# Editing a minibinder against NusB

The target was the bacterial transcription antitermination factor NusB.

Target sequence: MDKKQARRESRITAIQAFFFYTEREKKIPLQECLKHITREIDHKEAGELVTEILEKAEAHFGKIKLVIKAFATDVAYEKIAPINRAILHLGLTEMKYLETPPVVVINEYIEIAKLFGEEKSAPLINAVLDSYKKELHL

Starting binder sequence: QTFKELFDEKMAQAKGVLSEDDFKEFLKEMEEIYKELKKKADEEGGEGDPEVNKKIHKMFLTEWVKVLDKYPASKNN

The predicted pose of the binder on its target:
Amino acid sequence: MDKKQARRESRITAIQAFFFYTEREKKIPLQECLKHITREIDHKEAGELVTEILEKAEAHFGKIKLVIKAFATDVAYEKIAPINRAILHLGLTEMKYLETPPVVVINEYIEIAKLFGEEKSAPLINAVLDSYKKELHL
Amino acid sequence: QTFKELFDEKMAQAKGVLSEDDFKEFLKEMEEIYKELKKKADEEGGEGDPEVNKKIHKMFLTEWVKVLDKYPASKNN
């Protein structure tokens, strides 16, 4: 598995763990949610990205939620499908708190949305992530 | 939604995620931004014009996120 594919797998894993975590109203610790998803993953780089993105997403959850609410102007946060909320939280988290270039983040999280069968949500995901990319540069 | 209603909504949201001291500083900065954008809206035809209102809301939301990013999240959320 090449490095790009390993990182994509890590993002998918993180999204699944975060989705489960928020759908269970955070009653199950995030690391326990991750354990149930990652039992089939045994790749050091994949584990490091997953751990970092989830720690930052949990630590900054409230602020990232407000960024989503500000830039998703046509849909209430609570009306966004839970899997798309997870994609947005982790995409914004990676863009702000990790060293991943914003263009790479946008492309990766849109492709992942397609893999989750959420291709019709790509305009929403792009609009929110692109708005934040522009804010971070200016 | 009026510009004042948007402002009040966004201040309440920020208050929920910032410390009390950080929110006081956030509010001071956002009050100045609100005044500047209100003046800009008045110069461009007023908030009654749907296009002026839409433009000012977008500008405000961009600035609100930019200022929010200056502060750490509260440990409660």
């Amino acid at each position: 598995m090449d490095k790009k594919q390993a990182r994509r797998e890590s993002r998918i894993t993180a999204i699944q763990a975060f989705f489960f975590y928020t759908e269970r109203e955070k009653k199950i610790p995030l690391q326990e949610c991750l354990k149930h998803i990652t039992r089939e993953i045994d790749h050091k780089e994949a584990g490091e990205l997953v751990t970092e993105i989830l720690e930052k997403a949990e630590a900054h959850f409230g602020k990232i939620k407000l960024v989503i609410k500000a830039f998703a102007t046509d849909v209430a946060y609570e009306k966004i499908a839970p899997i798309n909320r997870a994609i947005l939280h982790l995409g914004l988290t990676e863009m702000k708190y990790l060293e991943t270039p914003p263009v790479v983040v946008i492309n990766e999280y849109i492709e992942i949305a397609k893999l989750f069968g959420e291709e019709k949500s790509a305009p929403l995901i792009n609009a929110v992530l692109d708005s934040y990319k522009k804010e971070l540069h200016l | 939604q009026t510009f004042k209603e948007l402002f009040d909504e966004k201040m309440a949201q920020a208050k929920g995620v910032l410390s009390e001291d950080d929110f006081k500083e956030f509010l001071k900065e956002m009050e100045e931004i609100y005044k500047e954008l209100k003046k800009k809206a008045d110069e461009e035809g007023g908030e009654g014009d749907p296009e002026v209102n839409k433009k000012i809301h977008k500008m405000f939301l961009t600035e609100w996120v930019k200022v929010l990013d200056k502060y750490p999240a509260s440990k409660n959320n």

However plausible they look, all structures and binding effects described here were computed, not measured.

## 1. K66R and A73V

The binder edits K66R and A73V weakened predicted binding. In helix 3, K66 had touched target E135 and L138, whereas arginine kept only E135. In the following loop, V73 added target H60 to alanine's contact with target K63, which binder L68 now also reached. Neither edit could be singled out, and the starting design remained the incumbent.

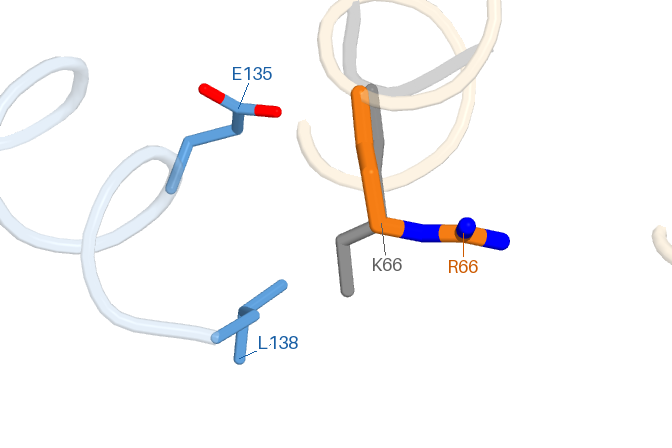
K66R near target E135 and L138, with the old side chain gray, the new one orange and target residues blue. The close-ups each come from a single predicted structure, whose polar contacts are dashed; a bond that most other predictions lack is treated as absent in the text.

## 2. Q13E

Q13E, in helix 1, made predicted binding stronger. Like glutamine, glutamate rested against target L66, but it also formed a salt bridge with target K69. The two side chains are nearly the same size, so the added negative charge was the likely benefit. This mutant became the incumbent.

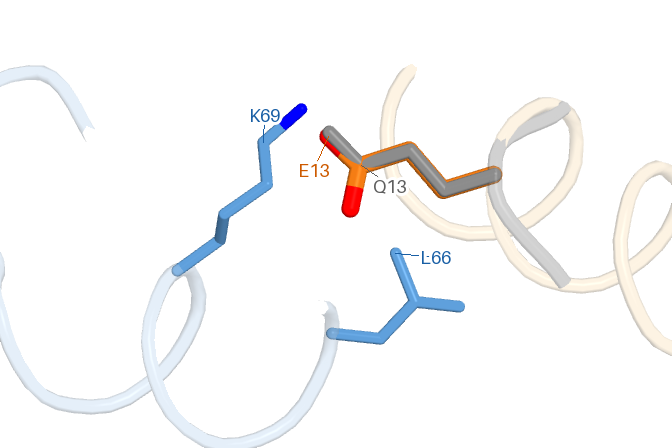
Q13E with target L66 and K69.

## 3. E13A

With E13A, predicted binding was much weaker. Alanine still touched target L66 but could not pair with target K69, suggesting that nonpolar contact alone was a poor substitute for the salt bridge. E13 stayed.

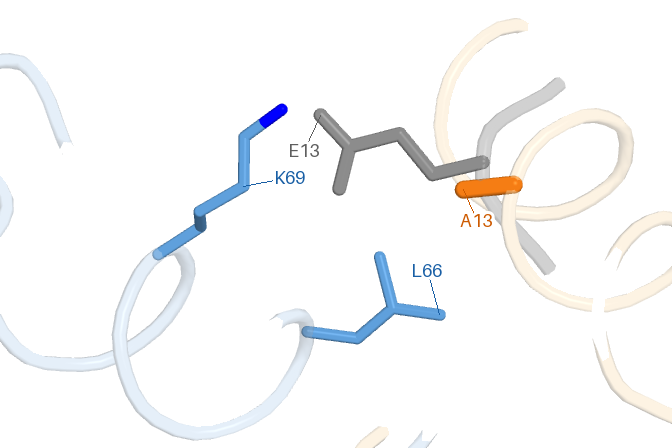
E13A beside target L66 and K69.

## 4. K10H and E13D

Combining K10H with E13D gave weaker predicted binding. Binder K10 had only grazed target K69 and A70, and histidine made no consistent contact. D13 preserved both of glutamate's interactions, yet binder L61 lost target A70 and binder K66 lost target E135. The shorter acid may have shifted the binder to maintain its salt bridge, though K10H could also have contributed.

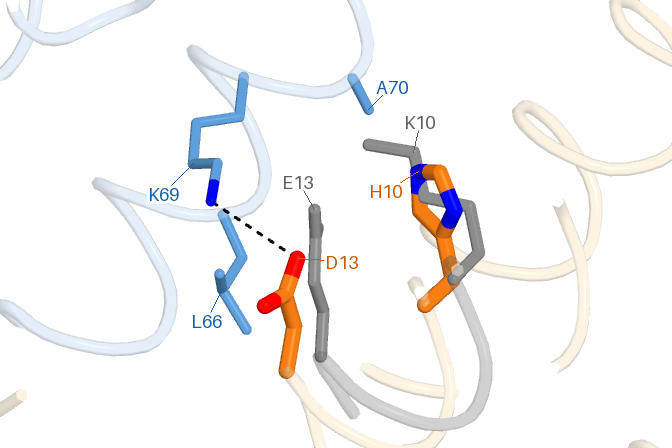
E13D and K10H with target L66, K69 and A70.

## 5. V65Y and K66I

The helix 3 edits V65Y and K66I left predicted binding far weaker. Binder V65 had nestled among target V67, F71, Y132 and E135, with binder K66 also against E135. The mutant could not be placed reliably on NusB. Tyrosine may have been too bulky for valine's site, but its effect was not separated from that of removing the lysine.

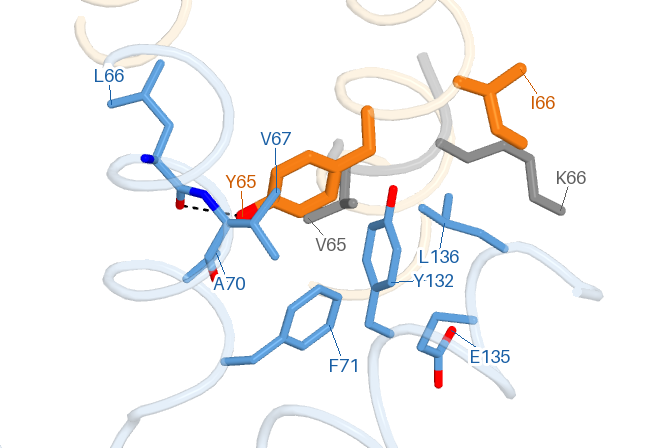
V65Y and K66I with target L66, V67, A70, F71, Y132, E135 and L136.

## 6. L68F and A73L

The mutant carrying L68F and A73L was predicted to bind much more weakly. In helix 3, F68 kept leucine's contact with target L66 and added target K63. L73 touched target G62 as well as K63. Binder D69 gained a backbone hydrogen bond to K63, while binder V17 lost G62. Two larger hydrophobic side chains may have crowded this patch despite the added contacts.

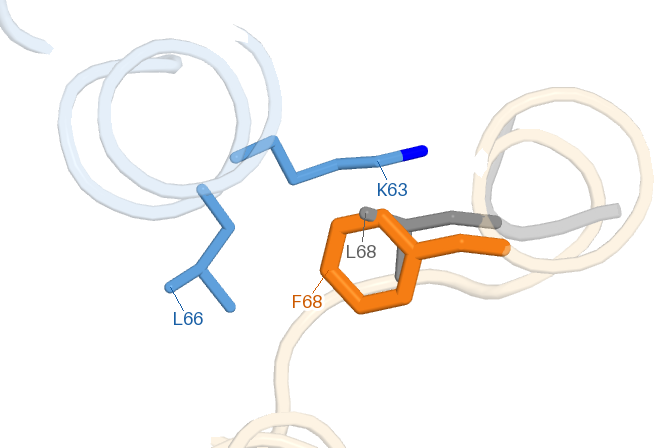
L68F with target K63 and L66.

## 7. E13Y and L61I

E13Y with L61I greatly weakened predicted binding. In the incumbent, E13 paired with target K69 and L61 lay against target A70, but the mutant had no dependable bound arrangement. Losing the negative charge was a plausible cause, as with E13A, although isoleucine's branching near the backbone might also have disturbed helix 3.

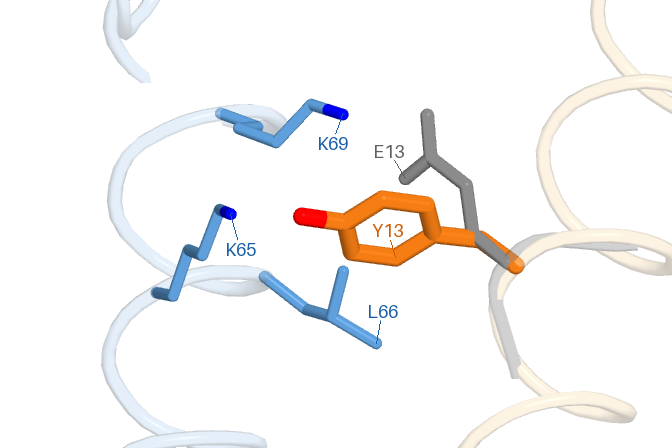
E13Y, overlaid on the incumbent's pose, with target K65, L66 and K69.

## 8. A41Q and A73E

After A41Q and A73E, predicted binding was stronger. Position 41, in helix 2, had no lasting target contact before or after. Where A73 had touched only target K63, glutamate lay against target H60, G62 and K63 and hydrogen-bonded to the backbone of the latter two. Binder V17 also reached K63, binder L68 made a backbone hydrogen bond to it, and binder K75 bonded to the backbone of target A59. The contacts pointed toward A73E without isolating it, and both edits were carried forward.

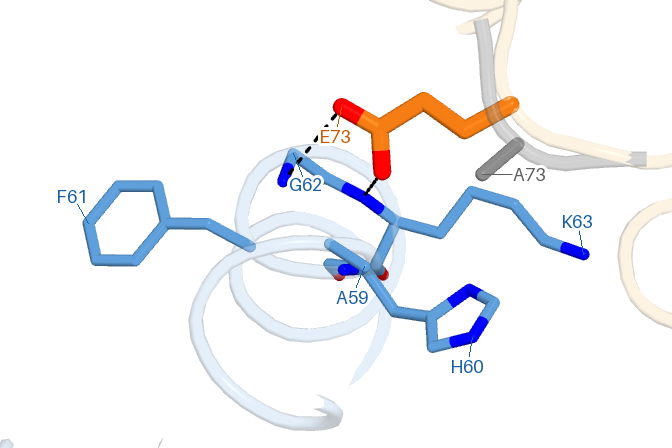
A73E with target A59, H60, F61, G62 and K63.

## 9. V65F and K75E

Together, V65F and K75E weakened predicted binding. F65 kept target V67 but traded target F71 and Y132 for L66, A70 and L136, while E75 lost the loop's bond to target A59. Binder K58 and D69 gained salt bridges to target E135 and K96, respectively. However, binder V17 lost target K63, binder W64 lost target A70, and D69 no longer hydrogen-bonded to target Y132. The larger ring may have repositioned helix 3, though K75E confounded that reading.

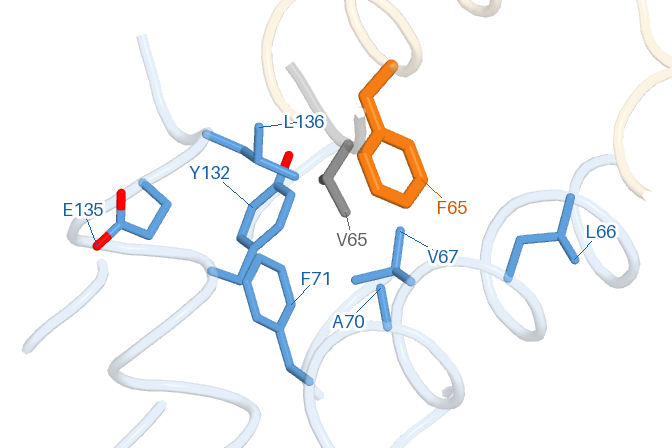
V65F with target L66, V67, A70, F71, Y132, E135 and L136.

## 10. E13W and L68I

For E13W plus L68I, predicted binding was far weaker. The edits removed the charge facing target K69 and reshaped a side chain that had rested on target L66. Either could have mattered, and the modelled placement was too uncertain to reveal new contacts.

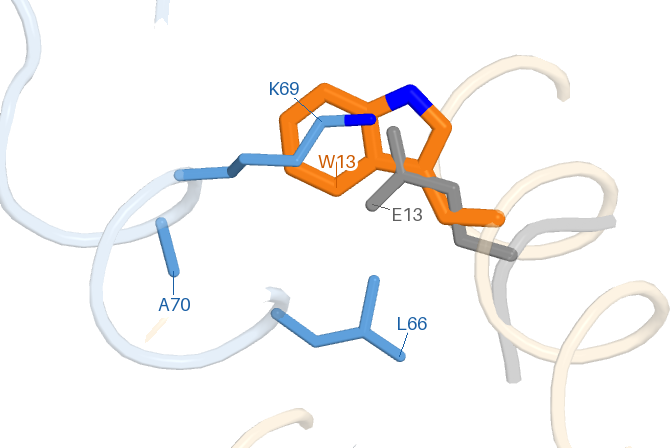
E13W with target L66, K69 and A70.

## 11. E13L and V65T

Pairing E13L with V65T also produced much weaker predicted binding, and no trustworthy complex emerged. Leucine could not form the salt bridge to target K69, while threonine introduced a hydroxyl where valine had met target V67, F71 and Y132. Both were plausible chemical mismatches.

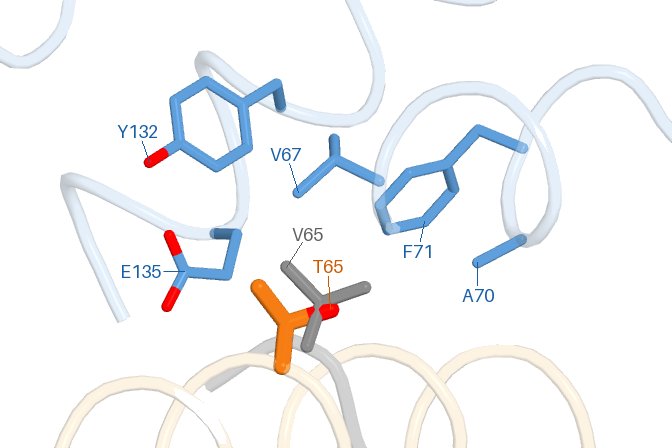
V65T with target V67, A70, F71, Y132 and E135.

## 12. L61A and E73L

L61A and E73L sharply weakened predicted binding. Leucine's packing against target A70 dwindled to alanine's glancing contact with A70 and F71. L73 still touched target G62 and K63 but lost target H60 and glutamate's hydrogen bonds. Binder V17 parted from G62 and K63, and binder K75 from target A59. A new salt bridge between binder D69 and target K96 apparently did not compensate.

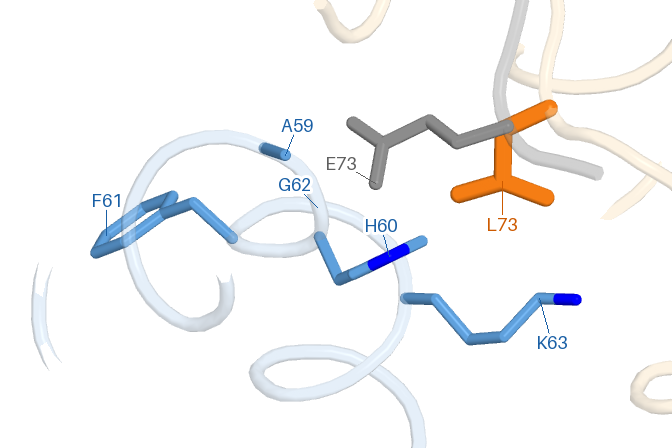
E73L with target A59, H60, F61, G62 and K63.

## 13. T62I and W64Y

T62I and W64Y, both in helix 3, strengthened predicted binding. T62 had only brushed target F71 and E135, whereas isoleucine settled against E135. Y64 kept tryptophan's contact with target A70 but gave up target L66. Binder K66 and D69 reached target L136, and D69 formed a salt bridge with target K96. D69 stopped packing against target Y132, though their hydrogen bond survived, and binder K75 released target A59. The helix may have seated better overall, with each edit's share unresolved. This mutant became the incumbent.

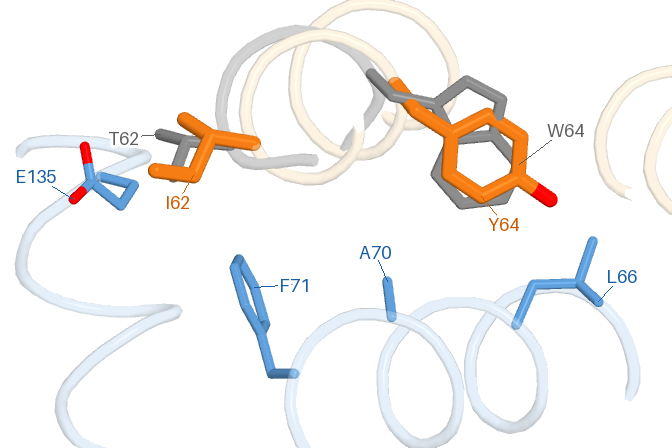
W64Y and T62I with target L66, A70, F71 and E135.

## 14. E13M and Y64A

With E13M and Y64A, predicted binding became much weaker, and the binder's position was unresolved. Methionine lacked the charge that had paired with target K69, and alanine lacked the ring that had covered target A70. Either loss might have unsettled the interface.

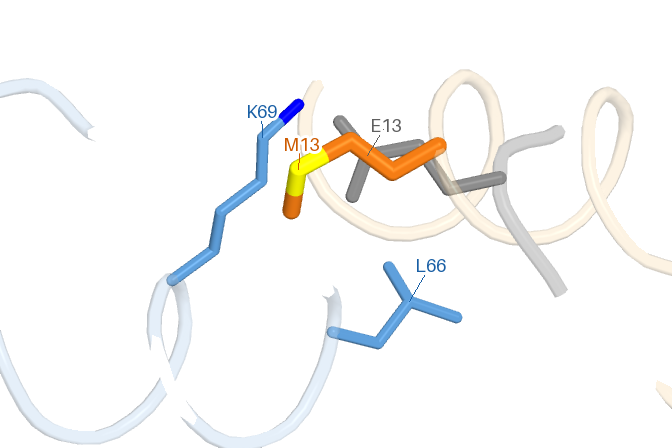
E13M with target L66 and K69.

## 15. D69T

D69T left predicted binding about the same. Aspartate had formed a salt bridge with target K96, hydrogen-bonded to target Y132 and touched target L136. Threonine only skimmed these and target K63. Binder K66 also lost L136, and binder L68 lost its backbone bond to K63. The contacts did not explain why this cost so little. The incumbent kept D69.

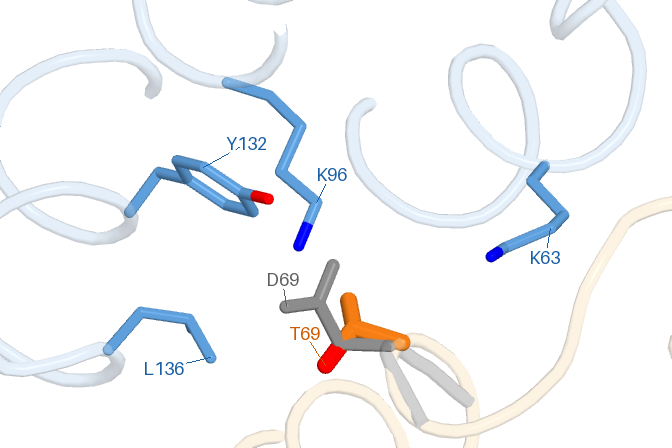
D69T with target K63, K96, Y132 and L136.

## 16. E73Q

After E73Q, predicted binding was essentially unchanged. Glutamine retained the packing against target H60, G62 and K63 and the hydrogen bonds to the G62 and K63 backbone. A bond to the backbone of target F61 disappeared, as did binder K66's contact with target L136. Hydrogen bonding therefore seemed more important here than charge. E73 was retained.

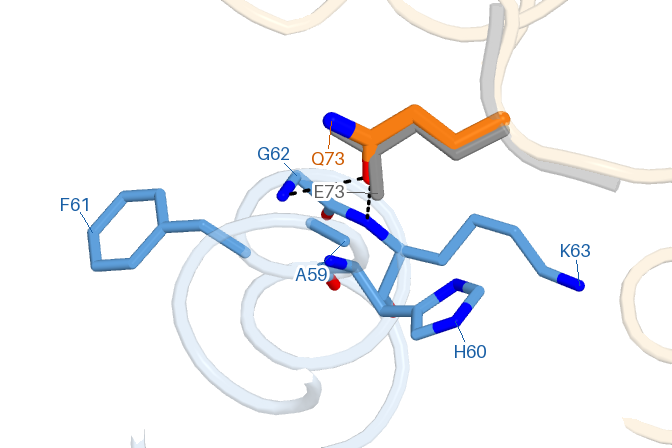
E73Q with target A59, H60, F61, G62 and K63.

## The final design and what NusB favored

The best design was mutant 13, carrying Q13E, A41Q, T62I, W64Y and A73E. Its predicted binding was far stronger than the starting design's, and its interface was modelled with confidence.

Final binder sequence: QTFKELFDEKMAEAKGVLSEDDFKEFLKEMEEIYKELKKKQDEEGGEGDPEVNKKIHKMFLIEYVKVLDKYPESKNN

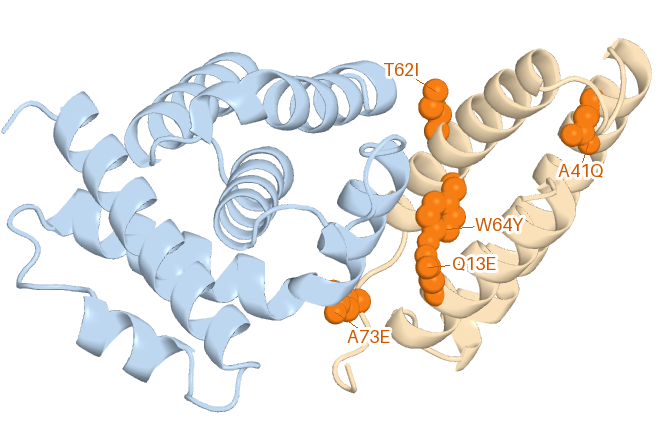
The final complex, with NusB pale blue, the binder pale orange and side chains that differ from the start as orange spheres.

In helix 1, the predictions favored glutamate at binder position 13, against target L66 and paired with target K69. This was the clearest preference, supported by single edits. Nearby, binder V17 covered target G62, K63 and L66 but was never varied.

In helix 3, they favored aliphatic side chains: L61 on target A70, compact V65 among target V67, F71 and Y132, and L68 on target L66. Binder I62 and Y64 were preferred as a pair, while position 69 tolerated threonine despite losing polar contacts. At loop position 73, glutamate and glutamine scored alike, both able to hydrogen-bond to the backbone of target G62 and K63.

The predictions disfavored removing the charge at binder position 13. They also disfavored mutants with aspartate at 13, isoleucine or alanine at 61, alanine at 64, aromatics or threonine at 65, phenylalanine or isoleucine at 68, and valine or leucine at 73. Each of these came with a second edit, so they remained tentative cautions.